A surface that interleaves acidic and basic side chains with exposed nonpolar ones sets a binder two tasks at once: to cover the greasy patches, and to accommodate the charges beside them. The site considered here, on a STAS/SEC14 domain-containing protein from Leptospira, posed this problem to a helical minibinder of 69 residues.

Target sequence: MENEIYTNWEQDSALVTTRITGAITEDEVSQWKQSLEKTFSTIPAGTKFKIFVNLHGLNPSSVSAHKAYRDIIPLLLSKYNWRIGYLDLFEEAKDLKLTSENGMECLAAVHCHHDSYKINEYERRFGRTSEHFYDDPEKSEKWIRSYPVSTL

Starting binder sequence: SIEEEVREKLEEIVELYQQGKKDEIEEMLFNMSEKERHIAYEFFKEFKKKNPDMDLDELEPIILKFLLA

This is the structural model for those sequences.
Amino acid sequence: MENEIYTNWEQDSALVTTRITGAITEDEVSQWKQSLEKTFSTIPAGTKFKIFVNLHGLNPSSVSAHKAYRDIIPLLLSKYNWRIGYLDLFEEAKDLKLTSENGMECLAAVHCHHDSYKINEYERRFGRTSEHFYDDPEKSEKWIRSYPVSTL
Amino acid sequence: SIEEEVREKLEEIVELYQQGKKDEIEEMLFNMSEKERHIAYEFFKEFKKKNPDMDLDELEPIILKFLLA
Repeated sequence: MENEIYTNWEQDSALVTTRITGAITEDEVSQWKQSLEKTFSTIPAGTKFKIFVNLHGLNPSSVSAHKAYRDIIPLLLSKYNWRIGYLDLFEEAKDLKLTSENGMECLAAVHCHHDSYKINEYERRFGRTSEHFYDDPEKSEKWIRSYPVSTL
Repeated sequence: SIEEEVREKLEEIVELYQQGKKDEIEEMLFNMSEKERHIAYEFFKEFKKKNPDMDLDELEPIILKFLLA
């Protein structure tokens, strides 16, 4: 079982990288959520950041794990003034308010997943200048690292 | 054939949707393979075009969310 769960902050690049893979359970989704929360707690107030959400190889082990993981990033980024492109798929998000916790804001996001058919549908529907969906982790990383952020 | 099986599953999903049985739809979608889900979404798009009077606006997001699996 190849489970990877981590979140990392690179201050020089203003980049959050987060990853969860393998046949995950609800408990592992909870661990992933905690890794995100811990990492964001280390980011300086007022930071404008970019995020690489790397789900390449993710295969939830149950309906409950599937439903648990898919809410994590949308709810997280709503706290950093970011309405994720696919949020409209979630009817519970109709009343979601964006906030800017600790003055932090997300500027760009890239999402990576191994299922090319799925990710191409997401890119076609939800891709935009500041948000993309790719099936290749190297392409995803190259794009998000090249996305301009103000260093001031 | 896999196409015939998936078409039958999609017909059942539409029926469940009309009955408001979202949890049963989600169980069916989760238990499909990635290939079956791709076929199901292609058939859903076809079905939607052929049935423009049917309100399927809330079913498509359910199917799309399971394409993430």

All structures and binding effects described here were predicted by a model, and none was measured. Each mutant was made from the working design, the best one up to that point, and compared with it. Changes always refer to binder residues.

## Mutant 1: E26→Q and E42→S

Binder E26, in helix 2, formed salt bridges with target K67 and R70, while E42, in helix 3, packed against and hydrogen-bonded to target Y117. Carrying E26→Q and E42→S, the binder was predicted to bind less readily, and both changes were dropped. No reliable pose emerged, so the loss of charge pairing and of reach toward the tyrosine remained only possible causes.

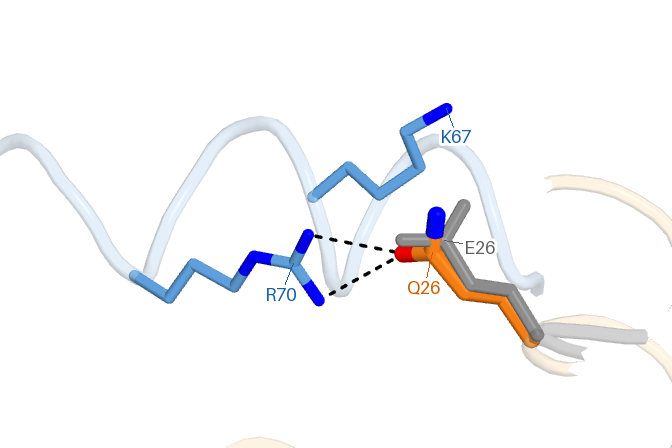
E26→Q beside target K67 and R70, with the old side chain gray, the new one orange and target residues blue. Each close-up shows one of several predicted models, with close polar atoms joined by dashes; only those that persist from model to model count as bonds in the text.

## Mutant 2: F30→L and K45→R

The ring of binder F30, in helix 2, lay across target S61, S62, V63 and H66; K45, in helix 3, paired with target E121. What F30→L and K45→R did was reduce predicted binding sharply, and the working design stood. The mutant could not be placed with confidence. Since arginine preserved the charge, the missing ring was the likelier cause, though neither change was isolated.

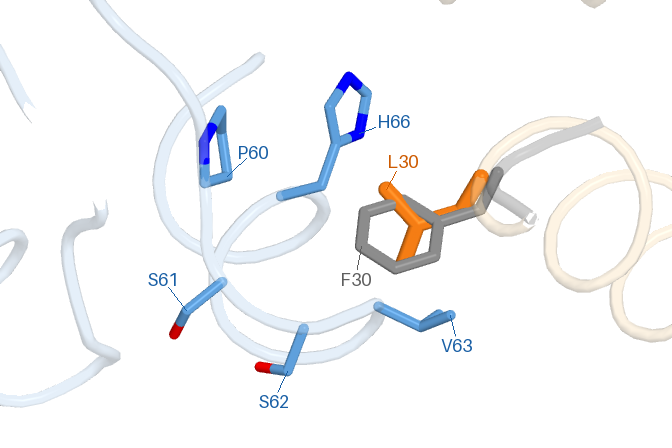
F30→L with target P60, S61, S62, V63 and H66.

## Mutant 3: L68→H

In the binder's terminal loop, L68 rested against target K118 and Y122, and made backbone hydrogen bonds to target Y69, H113 and K118. The net prediction for L68→H was essentially unaffected binding, so leucine stayed. Histidine kept the packing but, of those bonds, only the one to target Y69. One bulky side chain apparently served about as well as another.

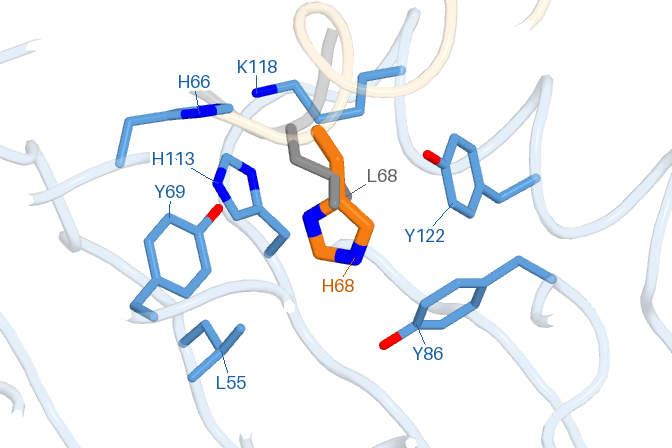
L68→H among target residues including Y69, H113, K118 and Y122.

## Mutant 4: K22→T and P61→H

Binder K22, in helix 2, had no steady contact with the target, whereas P61, in helix 4, touched target L89. If K22→T and P61→H were made, the model indicated, the binder would bind better, and both entered the working design.

T22 still lacked a steady partner, and H61 kept the contact with target L89. Binder L67 now reached target Y117, and binder L68 reached target H113. Removing a proline from the helix may have let the following loop settle, although a contribution from threonine could not be excluded.

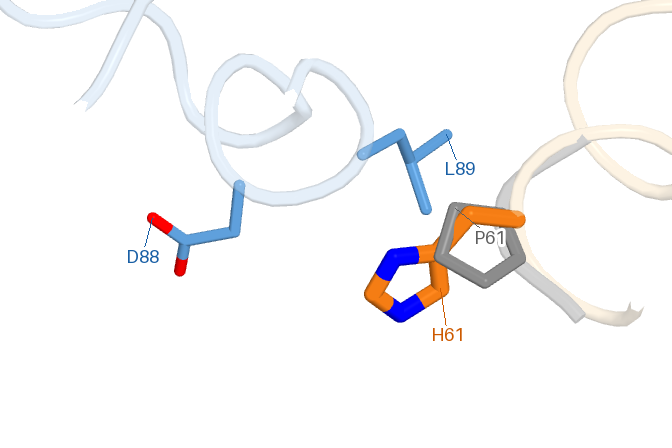
P61→H next to target D88 and L89.

## Mutant 5: E58→H and K65→L

In binder helix 4, E58 had no consistent target partner. K65 lay against target R70, L89 and F90 and hydrogen-bonded to the L89 backbone, with its charge near that of R70. With E58→H and K65→L, the modelled complex seemed more tightly bound, and both were carried forward.

H58 only grazed target E91. L65 packed against target L89 and F90 and made a backbone hydrogen bond to target H66. Elsewhere, binder D23 gained a salt bridge to target K67, and H61 a hydrogen bond to the target D88 backbone. Leucine plausibly suited the nonpolar patch while relieving repulsion, but the two changes were not separated.

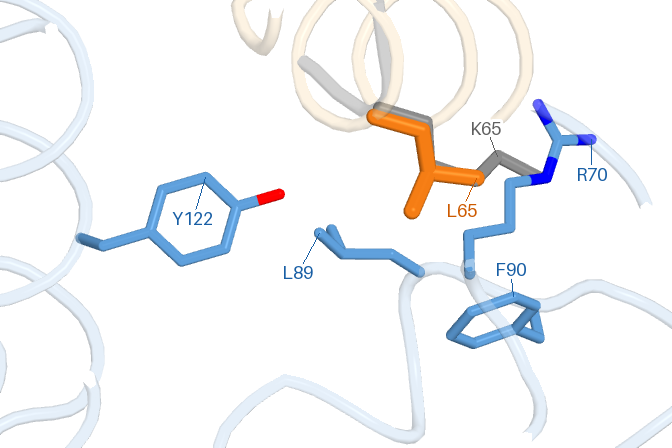
K65→L with target R70, L89, F90 and Y122.

## Mutant 6: E27→W and L64→W

Binder E27, in helix 2, touched target V63. L64, in helix 4, sat against target L89 and R125, with a backbone hydrogen bond to target Y122. The E27→W, L64→W form was predicted to grip less tightly and was set aside.

W27 scarcely met target V63. W64 extended its packing to target E121, Y122 and F126, but binder Y41 lost its contacts with target E121 and R125. The large indole may have gained surface at its neighbour's expense.

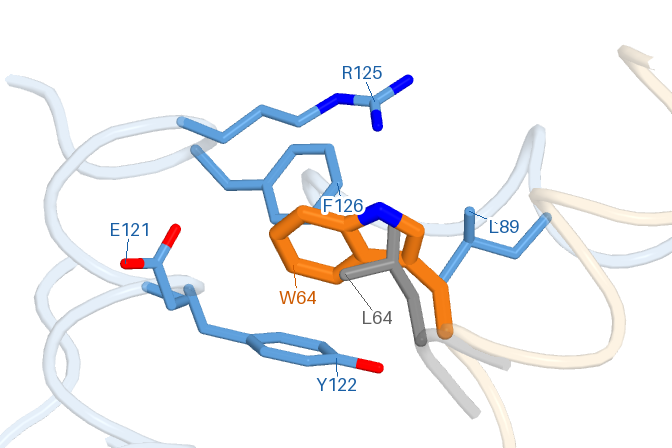
L64→W amid target L89, E121, Y122, R125 and F126.

## Mutant 7: F66→Y

Binder F66, in helix 4, leaned on target H66. Given F66→Y, the binder was expected to bind much as before, and phenylalanine was retained. Tyrosine kept the packing and added a hydrogen bond to target R70, while binder E26 lost its salt bridge to target K67. The polar gains and losses may have cancelled.

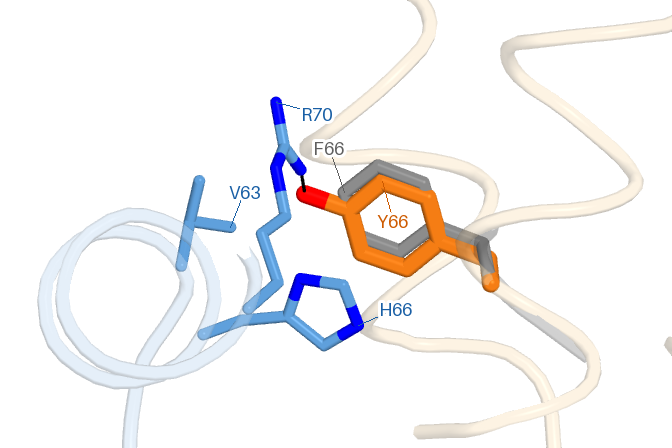
F66→Y near target V63, H66 and R70.

## Mutant 8: H38→F and L64→Y

Binder H38, in helix 3, hydrogen-bonded to target D115 and packed against target Y117; L64 lay against target L89 and R125. The effect of H38→F and L64→Y was to reduce computed binding greatly, and neither was kept.

F38 still touched target Y117 but could offer no hydrogen bond to the aspartate. Y64 reached target E121 and F126, while binder Y41 lost contacts with target Y117 and R125. Both a missing polar partner and crowding by a larger ring were plausible causes.

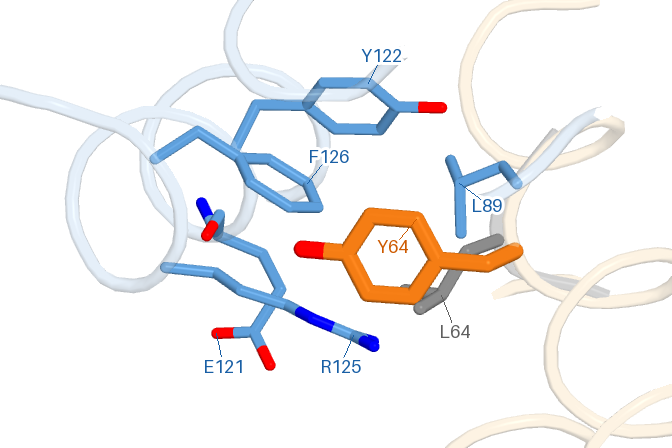
L64→Y with target L89, E121, Y122, R125 and F126.

## Mutant 9: E34→N and H61→I

Binder E34, in helix 3, hydrogen-bonded to target H114, close to the like charge of target D115. H61 touched target L89 and bonded to the target D88 backbone. The verdict on E34→N and H61→I was far poorer predicted binding, leaving the working design unaltered.

N34 merely brushed target D115, and I61 kept only the contact with target L89. Both hydrogen bonds had gone, and isoleucine, branched near the backbone, may also have suited the helix poorly.

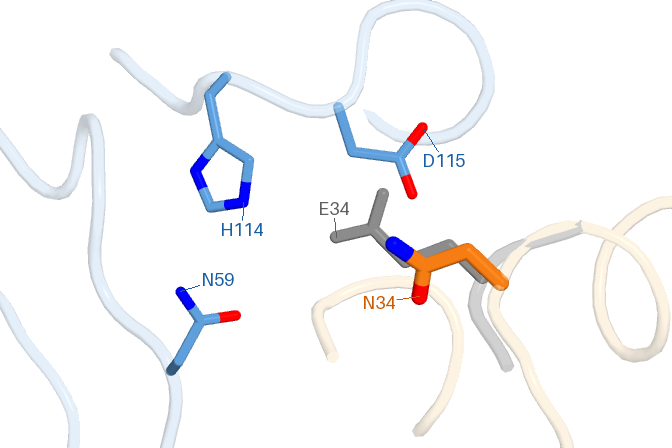
E34→N beside target N59, H114 and D115.

## Mutant 10: L68→G

In the working design, loop residue L68 now packed against target Y69, H113 and K118. If L68→G was made, the binder was predicted to bind far better, and glycine was adopted.

G68 gave up the packing and made backbone hydrogen bonds to target H113 and D115. Because histidine had been no better than leucine, the benefit probably came from removing bulk or freeing the backbone, which would let the main chain fit the surface more easily.

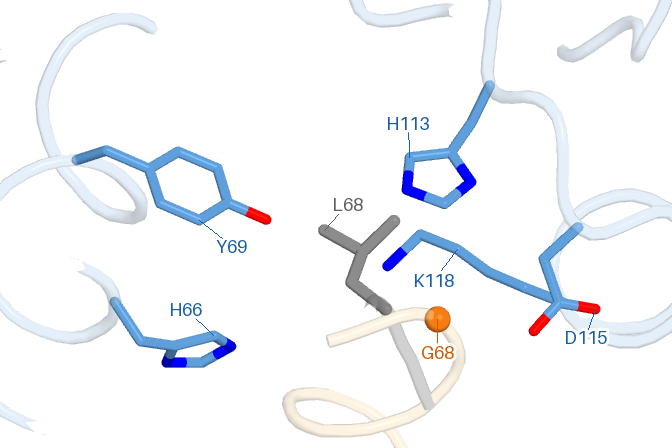
L68→G among target H66, Y69, H113, D115 and K118.

## Mutant 11: D23→L and E34→K

Binder D23, in helix 2, paired with target K67, and E34 bonded to target H114. With D23→L and E34→K, the modelled complex seemed about as tightly bound, and the pair was not taken up.

L23 hardly touched target K67, while K34 lay against target D115. Relief of acid–acid repulsion may have offset the lost bonds. Binder G68 also lost its backbone hydrogen bonds, which suggested that those alone did not explain glycine's advantage.

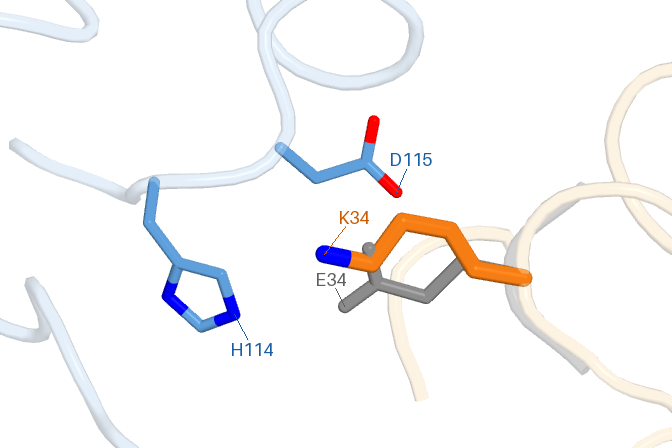
E34→K next to target H114 and D115.

## Mutant 12: E34→M and L64→Q

Binder E34 again began bonded to target H114, and L64 packed against target L89 and R125. The E34→M, L64→Q form had a far weaker predicted grip and was discarded.

M34 made only glancing contact with target N59 and D115. Q64 still touched target L89 and hydrogen-bonded to target R125, which lost its bond to binder Y41. As the binder had tolerated losing E34 in the preceding mutant, suspicion fell mainly on the polar replacement for leucine.

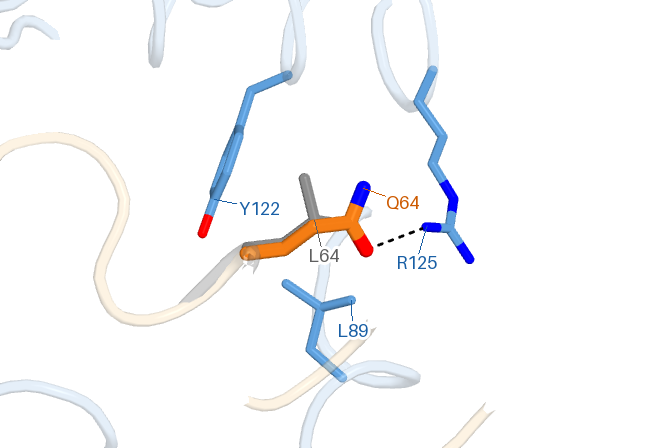
L64→Q with target L89, Y122 and R125.

## Mutant 13: L64→Y and L67→E

Binder L64 adjoined target L89 and R125. L67, in the terminal loop, covered target Y117 and K118 and made a backbone hydrogen bond to the latter. Bearing L64→Y and L67→E, the binder was predicted to bind much less readily, so both leucines stayed.

Y64 added packing against target Y122, while binder Y41 lost its packing against target E121. E67 held on to target K118 but left Y117 and came near target D115. Repulsion between the acids may have compounded the bulk of tyrosine.

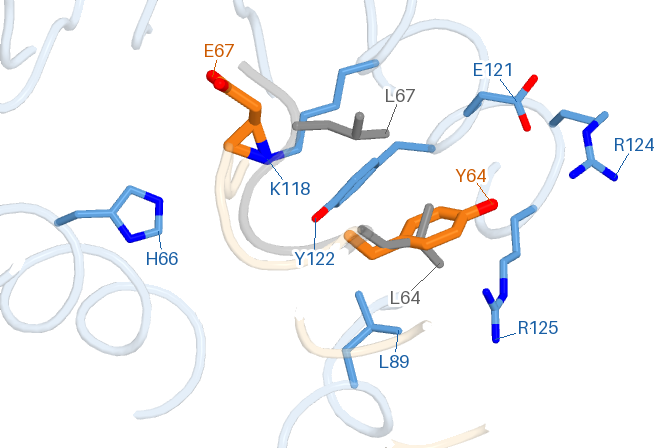
L64→Y and L67→E with target residues including L89, K118, E121, Y122 and R125.

## Mutant 14: Y41→K and E42→T

In binder helix 3, Y41 lay against target Y117 and E121 and hydrogen-bonded to target R125; E42 touched and bonded to target Y117. What Y41→K and E42→T did was cut predicted binding severely, and they were rejected.

K41 formed a salt bridge with target E121, but T42 barely reached target Y117, and binder E34 and H38 lost their hydrogen bonds to target H114 and D115. The new ion pair apparently could not compensate for loosening along the helix.

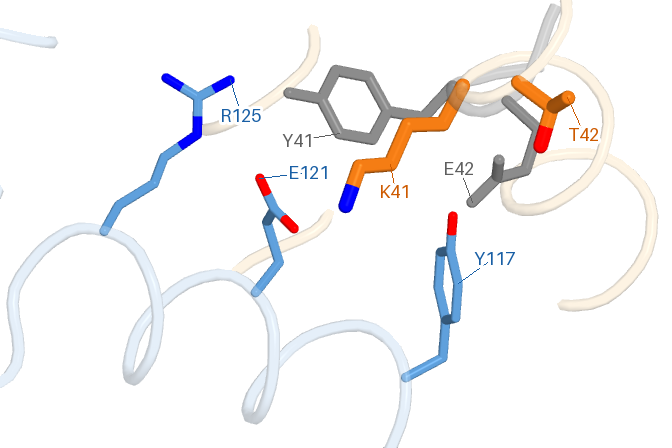
Y41→K and E42→T beside target Y117, E121 and R125.

## Mutant 15: H38→Q

Binder H38 packed against target D115 and Y117, with a hydrogen bond to the first and a backbone hydrogen bond to the second. On balance, H38→Q left predicted binding about the same, and histidine remained. Glutamine preserved both bonds and the tyrosine contact. Together with the phenylalanine mutant, this suggested that hydrogen bonding mattered more here than a ring.

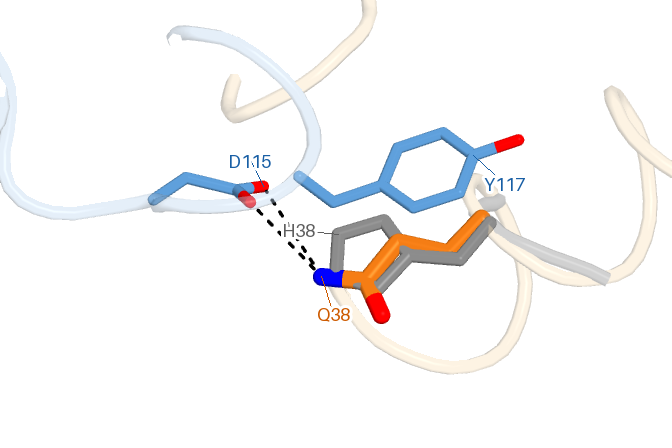
H38→Q with target D115 and Y117.

## Mutant 16: E26→G and F30→E

Binder E26 bridged target K67 and R70, and F30 spanned target P60 through V63 as well as H66. If E26→G and F30→E were made, binding was expected to be far worse, and the working design was kept.

G26 had no salt bridges and only skimmed target V63. E30 hydrogen-bonded to target H66, but its packing shrank to target S62 and V63. Lost charge pairing, lost aromatic cover and a helix weakened by glycine could all have contributed.

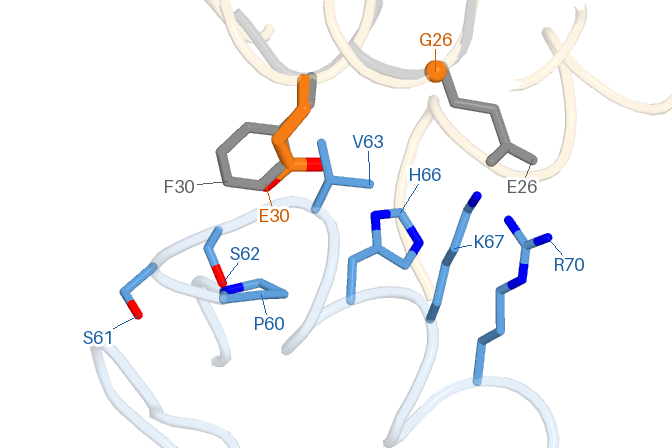
F30→E and E26→G with target P60, S61, S62, V63, H66, K67 and R70.

## Mutant 17: H58→R

Binder H58, in helix 4, now rested on target E91. With H58→R, the computed complex seemed about as tightly bound, and the change was not retained. Arginine added a salt bridge to target E91 and a hydrogen bond to the target L89 backbone. The contacts did not explain the absence of a gain; the cost of desolvating and ordering arginine may have absorbed it.

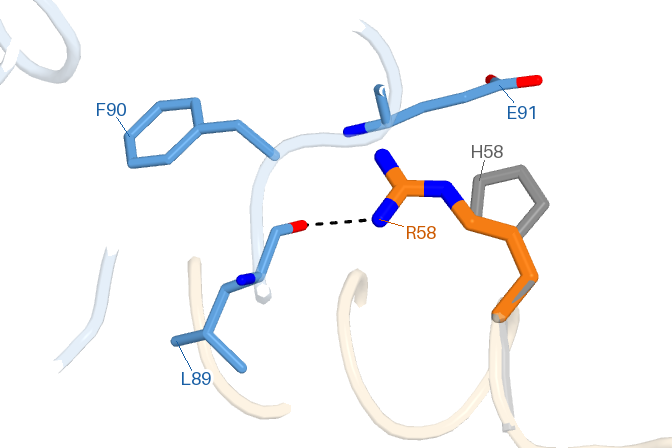
H58→R near target L89, F90 and E91.

## Mutant 18: L64→E

Binder L64 packed against target L89 and R125. The L64→E form was predicted to grip far less tightly, and leucine was kept.

E64 formed a salt bridge with target R125, but that arginine lost its hydrogen bond to binder Y41 and its salt bridge to binder E60. Glutamate seemed to compete for an already satisfied partner while placing charge against nonpolar target L89. This isolated change, with the earlier paired ones, pointed to a preference for a moderately sized nonpolar side chain.

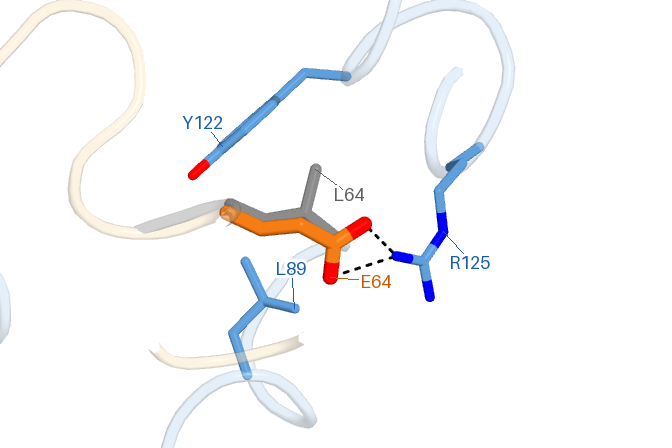
L64→E with target L89, Y122 and R125.

## The resulting design

The best design was mutant 10, which carried K22→T, E58→H, P61→H, K65→L and L68→G and was predicted to bind far better than the starting binder.

Final binder sequence: SIEEEVREKLEEIVELYQQGKTDEIEEMLFNMSEKERHIAYEFFKEFKKKNPDMDLDHLEHIILLFLGA

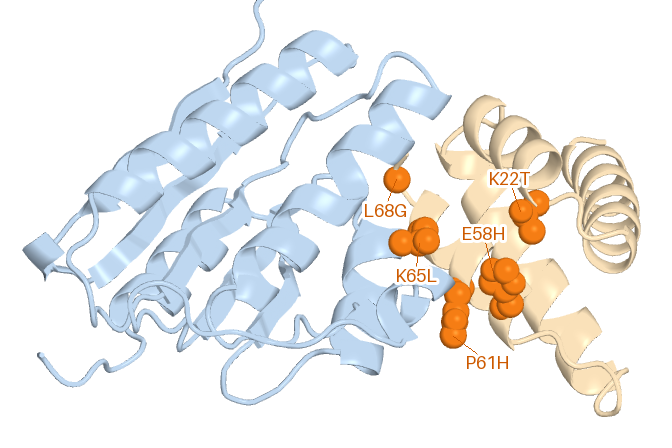
The final complex, with the target pale blue, the binder pale orange and side chains that differ from the start as orange spheres.

## What the target favored

Along binder helix 2, the predictions favored an acid at position 26, facing target K67 and R70, and an aromatic ring at 30, over the stretch around target V63. In helix 3, they favored a hydrogen-bonding side chain at 38 for target D115, with tyrosine at 41 and glutamate at 42 against target Y117. Most of these preferences were inferred from paired changes.

In helix 4 and the loop, the favored arrangement was histidine at 61 and leucines at 64 and 65 around target L89, leucine at 67 against target Y117 and K118, and glycine at 68, the only single change to give a large predicted gain. The predictions argued against large rings or polar groups at binder position 64, bulk at 68, and like charges at 65 or 67. Extra polar contacts at 58 and 66 brought no clear predicted benefit, and new contacts that displaced binder Y41 from target R125 consistently accompanied weaker predicted binding.